# Redesigning a minibinder, one side chain at a time

The target is a bacterial Activator of Hsp90 ATPase homologue 1/2-like C-terminal domain-containing protein.

Target sequence: MKETHFSIHIHASRERVWKILWDDETFRDWADLIDEGTYMKGLLQEGQTVEFISSVNGYGVTSLVEKLRPHEYISFRHSTDTKETGQQEREQEWTGGRESYTLTEENGGTLLVIKTDIPKEQEETFAVRLPQALERIKELAEEE

Starting minibinder: MTLEEYARALERVDPEVARRFRAFVERFRRKFPGVDASLRLLVDSFFFQFRIPGWRRYRALLQ

Folding the sequences together gives this model.
Amino acid sequence: MKETHFSIHIHASRERVWKILWDDETFRDWADLIDEGTYMKGLLQEGQTVEFISSVNGYGVTSLVEKLRPHEYISFRHSTDTKETGQQEREQEWTGGRESYTLTEENGGTLLVIKTDIPKEQEETFAVRLPQALERIKELAEEE
Amino acid sequence: MTLEEYARALERVDPEVARRFRAFVERFRRKFPGVDASLRLLVDSFFFQFRIPGWRRYRALLQ
Repeated sequence: MKETHFSIHIHASRERVWKILWDDETFRDWADLIDEGTYMKGLLQEGQTVEFISSVNGYGVTSLVEKLRPHEYISFRHSTDTKETGQQEREQEWTGGRESYTLTEENGGTLLVIKTDIPKEQEETFAVRLPQALERIKELAEEE
Repeated sequence: MTLEEYARALERVDPEVARRFRAFVERFRRKFPGVDASLRLLVDSFFFQFRIPGWRRYRALLQ
């Protein structure tokens, strides 16, 4: 896996951006650009696990919330590659990877930085999809 | 290797996977119309989204 960084400046508060990131409806909206039908199952609490699963293909990851500073920072460690239902054996492509979201105040808005470990075979895919998802997050956060 | 050459190679191994791949390419182009996607990007995107058993051998048909 390779750690990759993506960033965008958003003309909205960190609290607004945080809400867009993690509220169920808006999460599903922007995360759809990464993997179609992605939803989150569980609560974002430090030391707890959450699942990120595609409702279209049933695949995802189970992730430990390693650190959580509301409106500022969240980091995940992927503990296993997950399916929505009982399964055939599959490769652990994302297991052991890290993902973090950092929000800082910048010029009256928010700088959002996403750092994520990406499997080698998916580097180009994410280089296309992550910027699209960031633009969508910006659009949603800047709507009234 | 062209997209059609790959899709035909895939069809010789598994017609259902090939049908799904062709459908995926159409959906990808509608979802990301500004992206000039290489064959490799389309193939890697397809197998990222659909974790088909044995997908690595289908991907290996890329030249």

All structures and binding effects described here come from computation rather than laboratory measurement.

## 1. What does histidine do at position 41?

L41H, in the binder's third helix, weakens predicted binding. Neither the starting design nor this mutant can be placed reliably on the target, so contacts cannot explain the difference. The starting design remains the incumbent, the best design so far.

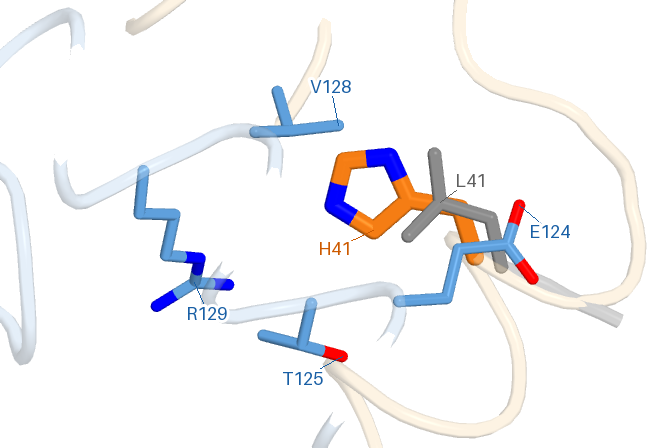
L41H with target E124, T125, V128 and R129, showing the old side chain in gray, the new one in orange and target residues in blue. Throughout, dashed lines are the polar contacts of just the one model drawn; the description keeps to bonds found in a majority of the models.

## 2. Can phenylalanine replace R56?

Predicted binding is weaker with R56F. The replacement trades a positive charge in the fourth helix for an aromatic ring, but with no dependable pose before or after, the cause stays open.

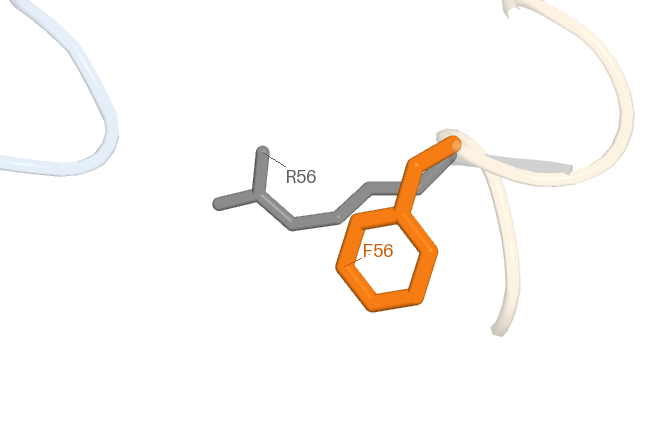
R56F, with the old binder laid onto the new pose and no target residue close enough to draw.

## 3. How does arginine fare at position 48?

F48R also gives weaker predicted binding. A hydrophobic ring in the third helix becomes a flexible, charged side chain, and the binder's placement remains too uncertain to interpret.

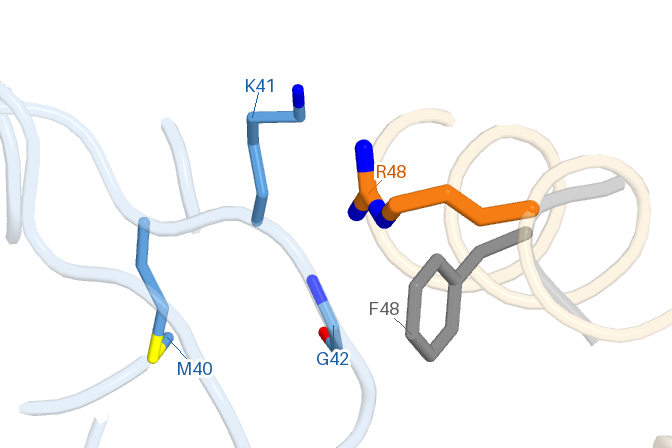
F48R with target M40, K41 and G42, the old binder laid onto the new pose.

## 4. What if S45 becomes acidic?

S45D strengthens predicted binding, and the binder now adopts a well-defined pose. From the third helix, D45 forms a salt bridge with target R129, rests against target T125 and R129, and hydrogen bonds through its backbone to T125. Neutral serine cannot form that salt bridge, so the charge pair plausibly helps locate the helix. This mutant becomes the incumbent.

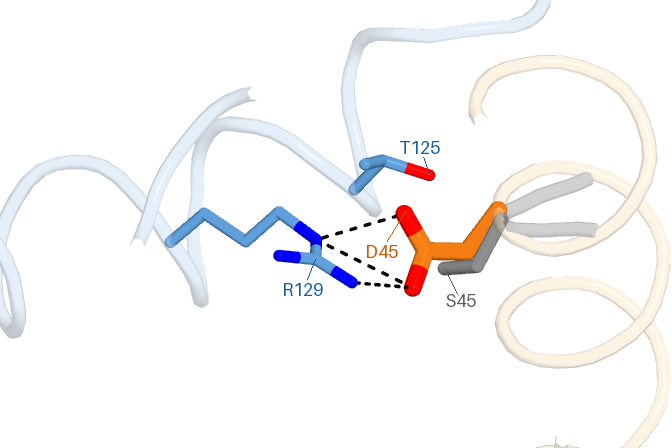
S45D with target T125 and R129.

## 5. Does the length of Q49 matter?

With Q49N, predicted binding is much weaker. In the incumbent's third helix, Q49 hydrogen bonds to the backbone of target I34 and E36 and touches target R129, while its own backbone bonds to target N57. Asparagine keeps the amide but is one carbon shorter. It may fail to reach the target's backbone, and the mutant has no reliable pose.

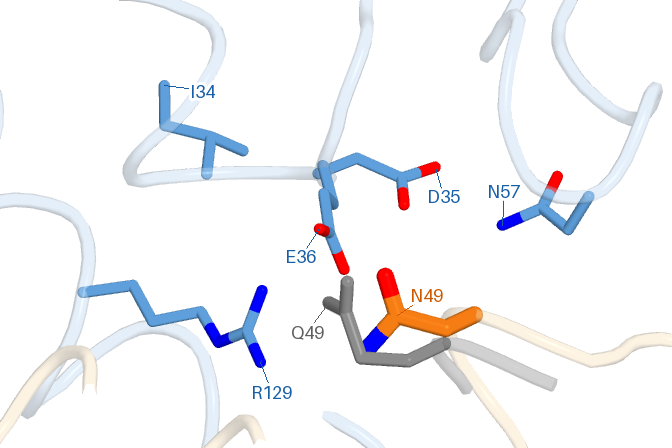
Q49N with target I34, D35, E36, N57 and R129.

## 6. Can histidine stand in for D44?

D44H makes predicted binding far weaker and leaves the pose uncertain. D44, in the third helix, only grazes target E121 and T125, and those contacts do not explain so large a loss.

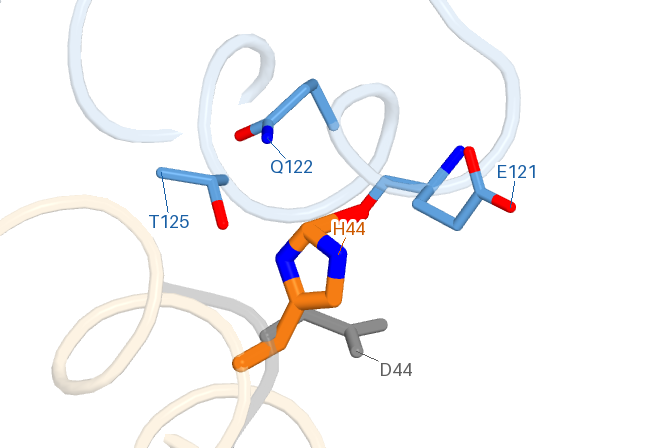
D44H with target E121, Q122 and T125.

## 7. What about an amide at position 45?

Predicted binding is far weaker for D45Q, with no settled placement on the target. Glutamine can hydrogen bond, but it is longer than aspartate and uncharged. Giving up the salt bridge to target R129 is the likely cost.

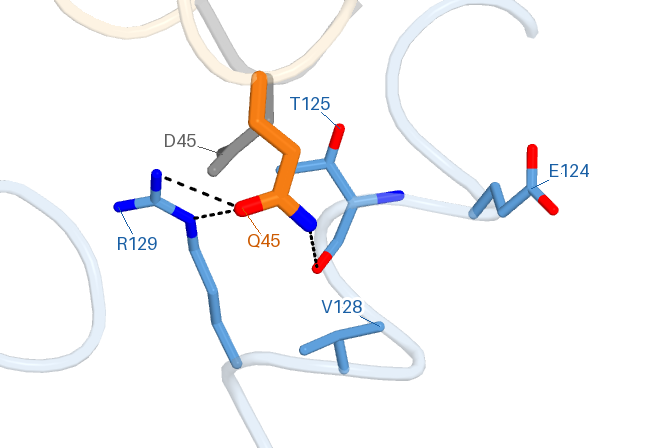
D45Q with target E124, T125, V128 and R129.

## 8. How does proline behave at position 49?

Q49P greatly weakens predicted binding, and the pose is no longer dependable. Proline has no side-chain amide to offer the backbone of target I34 and E36. It also tends to disrupt helices, which could compound the loss.

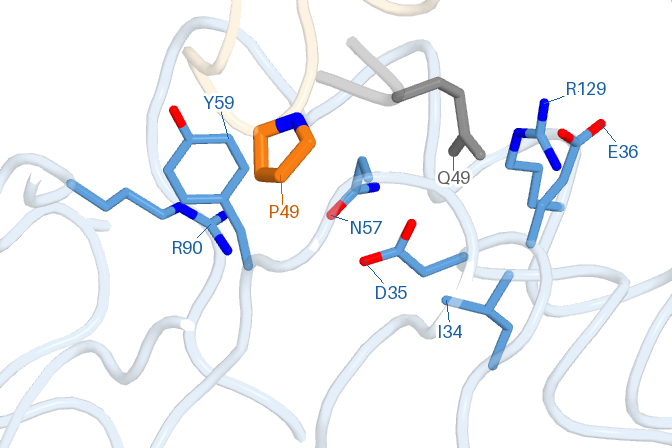
Q49P laid onto the earlier design's pose, with target residues including I34, D35, E36 and N57.

## 9. Can methionine take over from R51?

R51M yields weaker predicted binding. R51 sits in a binder loop, where it forms a salt bridge with target E93, lies against target Y59 and bonds to Y59 through its backbone. It is also near the like charge of target R90.

Methionine touches Y59 and R90 without that repulsion, but loses the salt bridge and hydrogen bond, and binder L41 loses contact with target V128. The polar interactions seem worth more than relief from the neighboring charge.

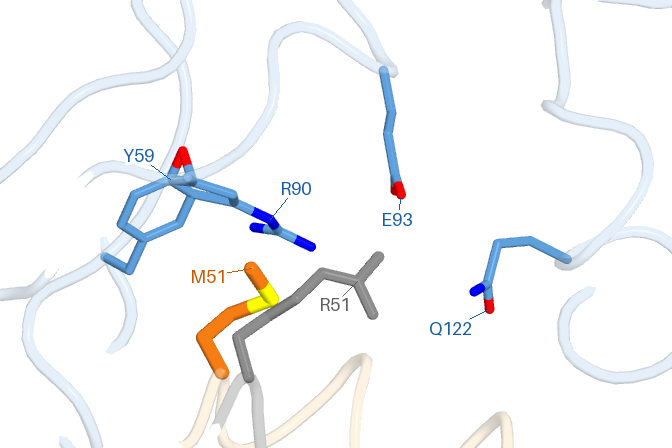
R51M with target Y59, R90, E93 and Q122.

## 10. What happens with histidine at position 45?

The D45H mutant has much weaker predicted binding and cannot be placed with confidence. A bulkier, mostly neutral ring is probably a poor partner for target R129. Serine, glutamine and histidine all trail aspartate, suggesting that this site favors a compact negative charge.

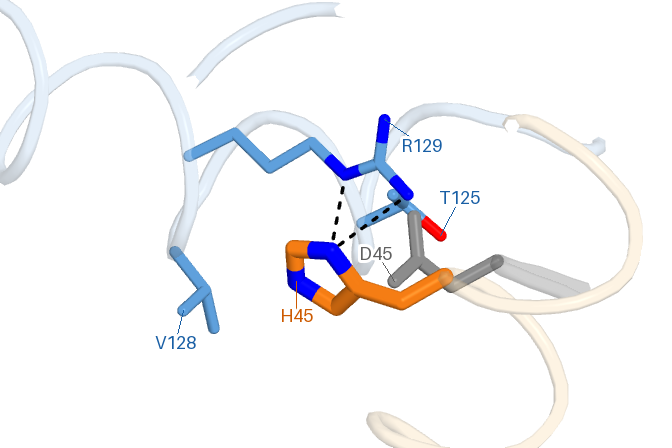
D45H with target T125, V128 and R129.

## 11. Does a branched side chain suit position 51?

Predicted binding weakens with R51I. Isoleucine nestles against target Y59, Q88 and R90, but lacks arginine's salt bridge to target E93 and the backbone hydrogen bond to Y59. As with methionine, nonpolar contact apparently does not make up the difference.

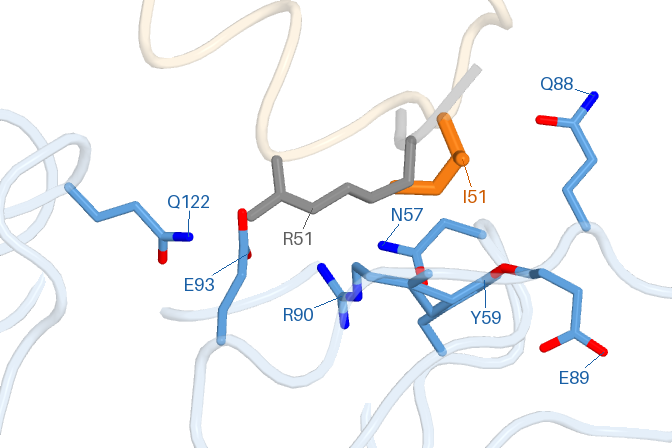
R51I with target residues including Y59, Q88, R90 and E93.

## 12. Could lysine serve at position 49?

Q49K leaves predicted binding far weaker, without a trustworthy pose. Lysine might seem suited to the acidic target loop containing D35 and E36, but it only donates hydrogen bonds, whereas glutamine's amide also accepts them. Together with asparagine and proline, it suggests that both reach and bonding pattern matter here.

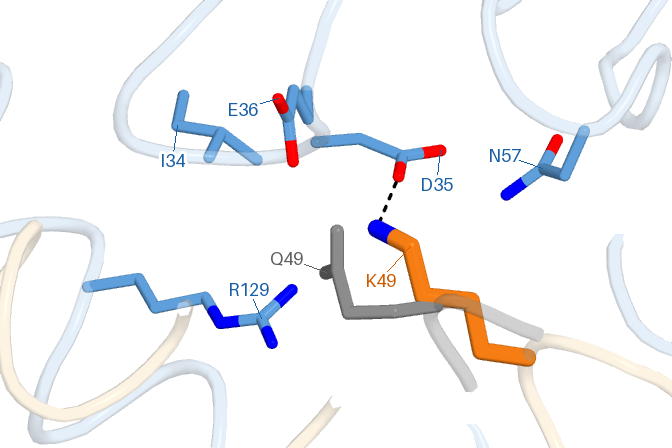
Q49K with target I34, D35, E36, N57 and R129.

## 13. What does a hydroxyl do at position 32?

Much weaker predicted binding follows from F32Y, and the pose becomes uncertain. F32, in a binder loop, leans on target L33, R129 and Q132. Tyrosine's added hydroxyl may crowd this patch or be buried without a hydrogen-bonding partner.

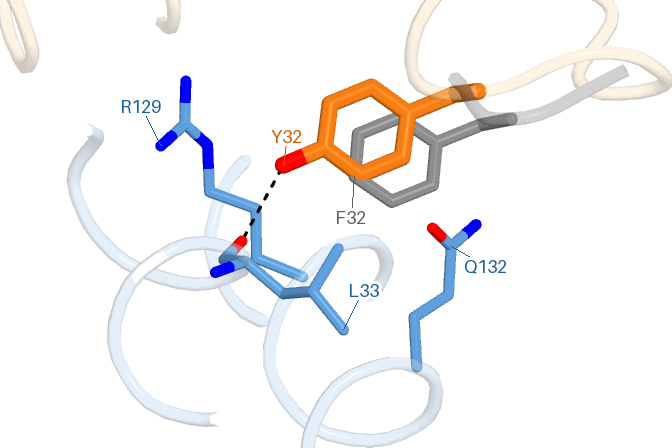
F32Y with target L33, R129 and Q132.

## 14. How does a ring fare at position 35?

V35F sharply weakens predicted binding. The small valine, also in a binder loop, makes hydrophobic contact with target V128. Phenylalanine may be too large for the space, though the mutant offers no reliable pose in which to check.

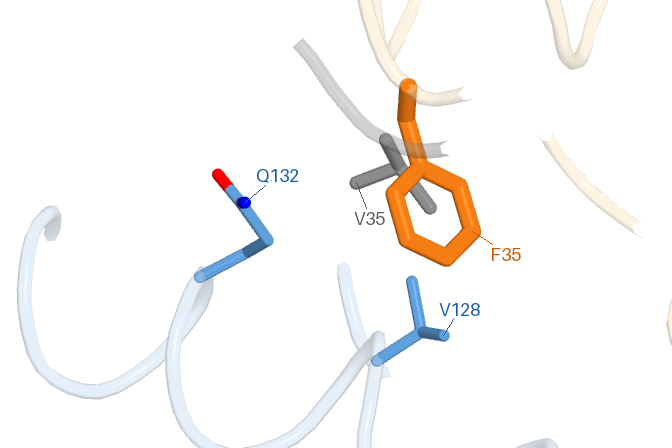
V35F with target V128 and Q132.

## 15. Can glutamine substitute for R56?

With R56Q, predicted binding is weaker. Arginine reaches from the fourth helix to form a salt bridge with target E91, while glutamine makes no lasting target contact. Elsewhere, binder Q49 gains contact with target D35, but binder L41 parts from target V128, and binder F48 from target D35 and W94. The salt bridge may therefore help seat the wider interface.

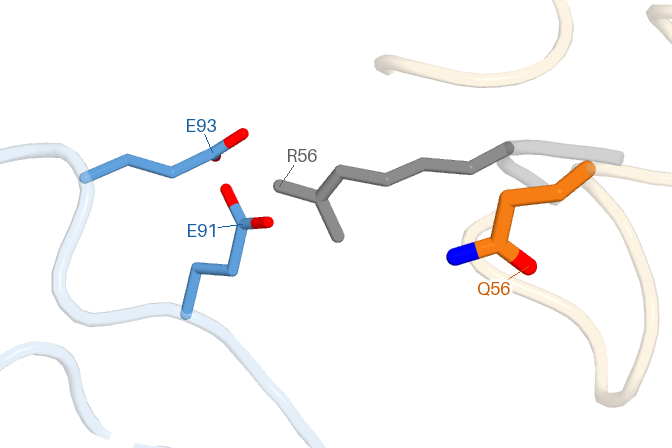
R56Q with target E91 and E93.

## 16. What about tryptophan at position 32?

Predicted binding is far weaker with F32W, and the binder loses its defined placement. Like tyrosine, tryptophan enlarges a rigid aromatic side chain and adds a polar group. Either feature could be unwelcome where phenylalanine meets target L33, R129 and Q132. The incumbent still carries only S45D.

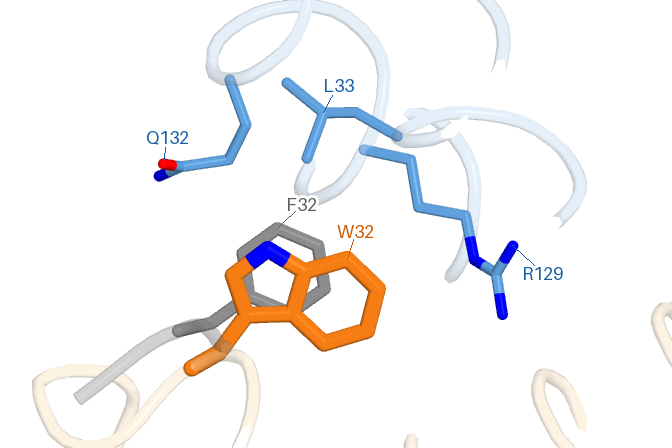
F32W with target L33, R129 and Q132.

## 17. What does a hydroxyl do at position 48?

F48Y makes predicted binding stronger. Phenylalanine lies against target D35, W94, Q122 and F126. Tyrosine gives up the D35 contact, keeps the others and adds a hydrogen bond to W94, a plausible source of the gain. Arginine's earlier result, though from the starting design, also fits a preference for a ring.

Nearby contacts shift as well. Binder Q49 gains a hydrogen bond to target D35, binder L41 moves from target V128 to T125, and binder D45 and Q49 lose their close packing with target R129. The incumbent is now S45D+F48Y.

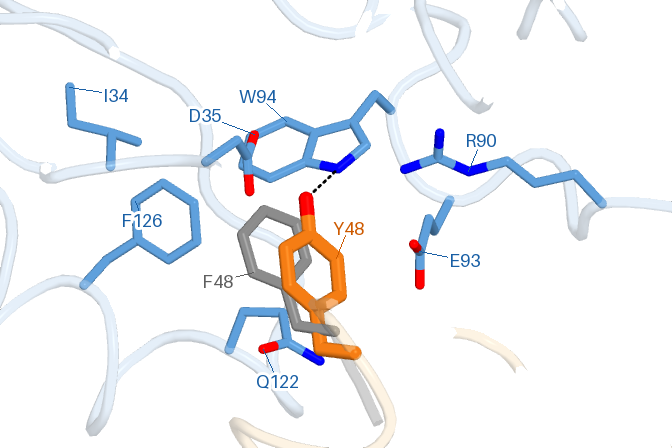
F48Y with target residues including D35, W94, Q122 and F126.

## 18. How does methionine fare at position 32?

Predicted binding is stronger with F32M. Methionine loses phenylalanine's contact with target L33 but stays against target R129 and Q132. Meanwhile, binder F28 gains contact with R129, and binder V35 with Q132. A slim, flexible chain may let these neighbors settle closer, which would also fit the losses with tyrosine and tryptophan. F32M joins the incumbent.

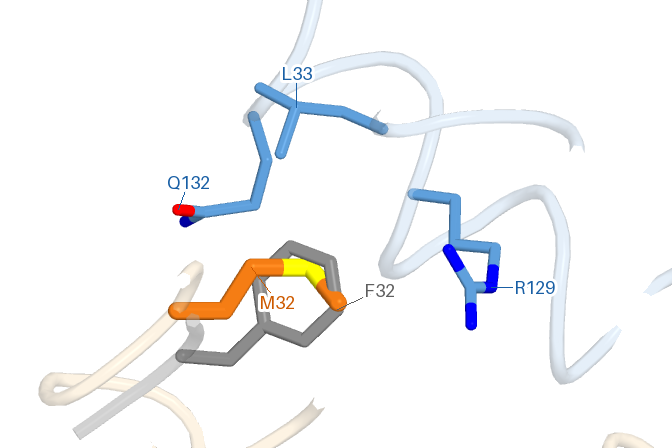
F32M with target L33, R129 and Q132.

## 19. Does phenylalanine suit position 44?

D44F weakens predicted binding and is not kept. Neither the old nor the new side chain holds a steady contact with the target. Binder R27 gains packing against target E36, while binder Y48 loses its packing against target W94. The cost may be indirect, but the contacts do not show why aspartate is preferred.

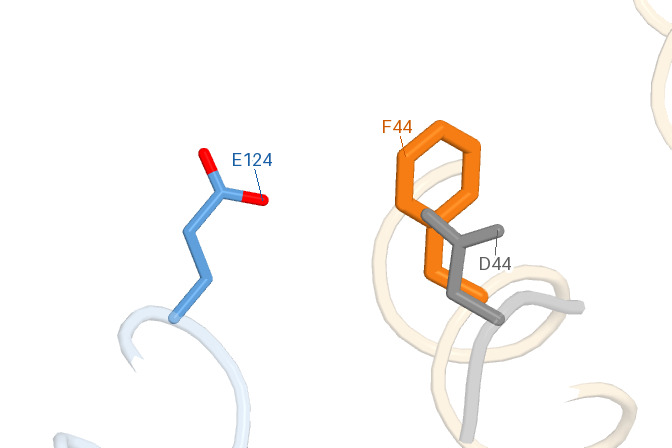
D44F with target E124.

## The resulting design

The best design is F32M+S45D+F48Y. Its predicted binding is far stronger than that of the starting design, and its interface is modelled with confidence.

Final sequence: MTLEEYARALERVDPEVARRFRAFVERFRRKMPGVDASLRLLVDDFFYQFRIPGWRRYRALLQ

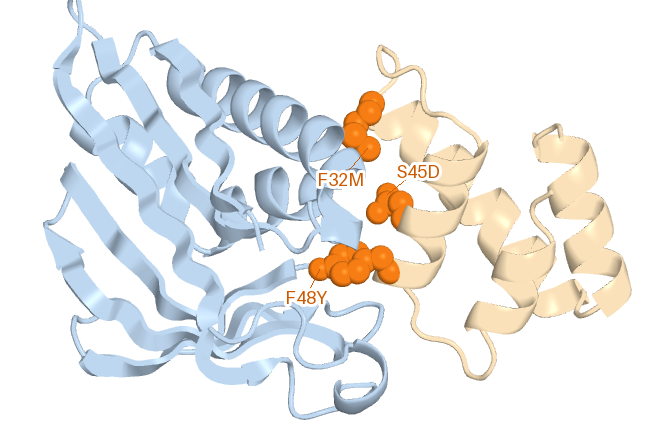
The whole final complex, with the target in pale blue, the binder in pale orange and the side chains that differ from the start as orange spheres.

## What this target wants from a binder

The predictions favor an interface built around the binder's third helix. Position 45 does best as a short acid paired with target R129. Position 48 favors tyrosine, which fits against target W94, Q122 and F126 and hydrogen bonds to W94. Position 49 favors glutamine, whose amide reaches the target backbone at I34 and E36.

In the loop before that helix, the predictions prefer modest hydrophobic side chains: methionine at 32 against target R129 and Q132, and valine at 35 against target V128 and Q132. Beyond the helix, they prefer arginines at 51 and 56, paired with target E93 and E91 respectively. The final model also has salt bridges from binder R27 to target E36, binder K31 to target D32 and E36, and binder R40 to target E124, although no mutant tests them.

The replacements to avoid, by these predictions, are larger rings at 32, a ring at 35, and those that remove the charge at 45, 51 or 56 or alter glutamine's reach or amide at 49. Aspartate is also favored over histidine and phenylalanine at 44, so even a position with almost no target contact is not necessarily free to change.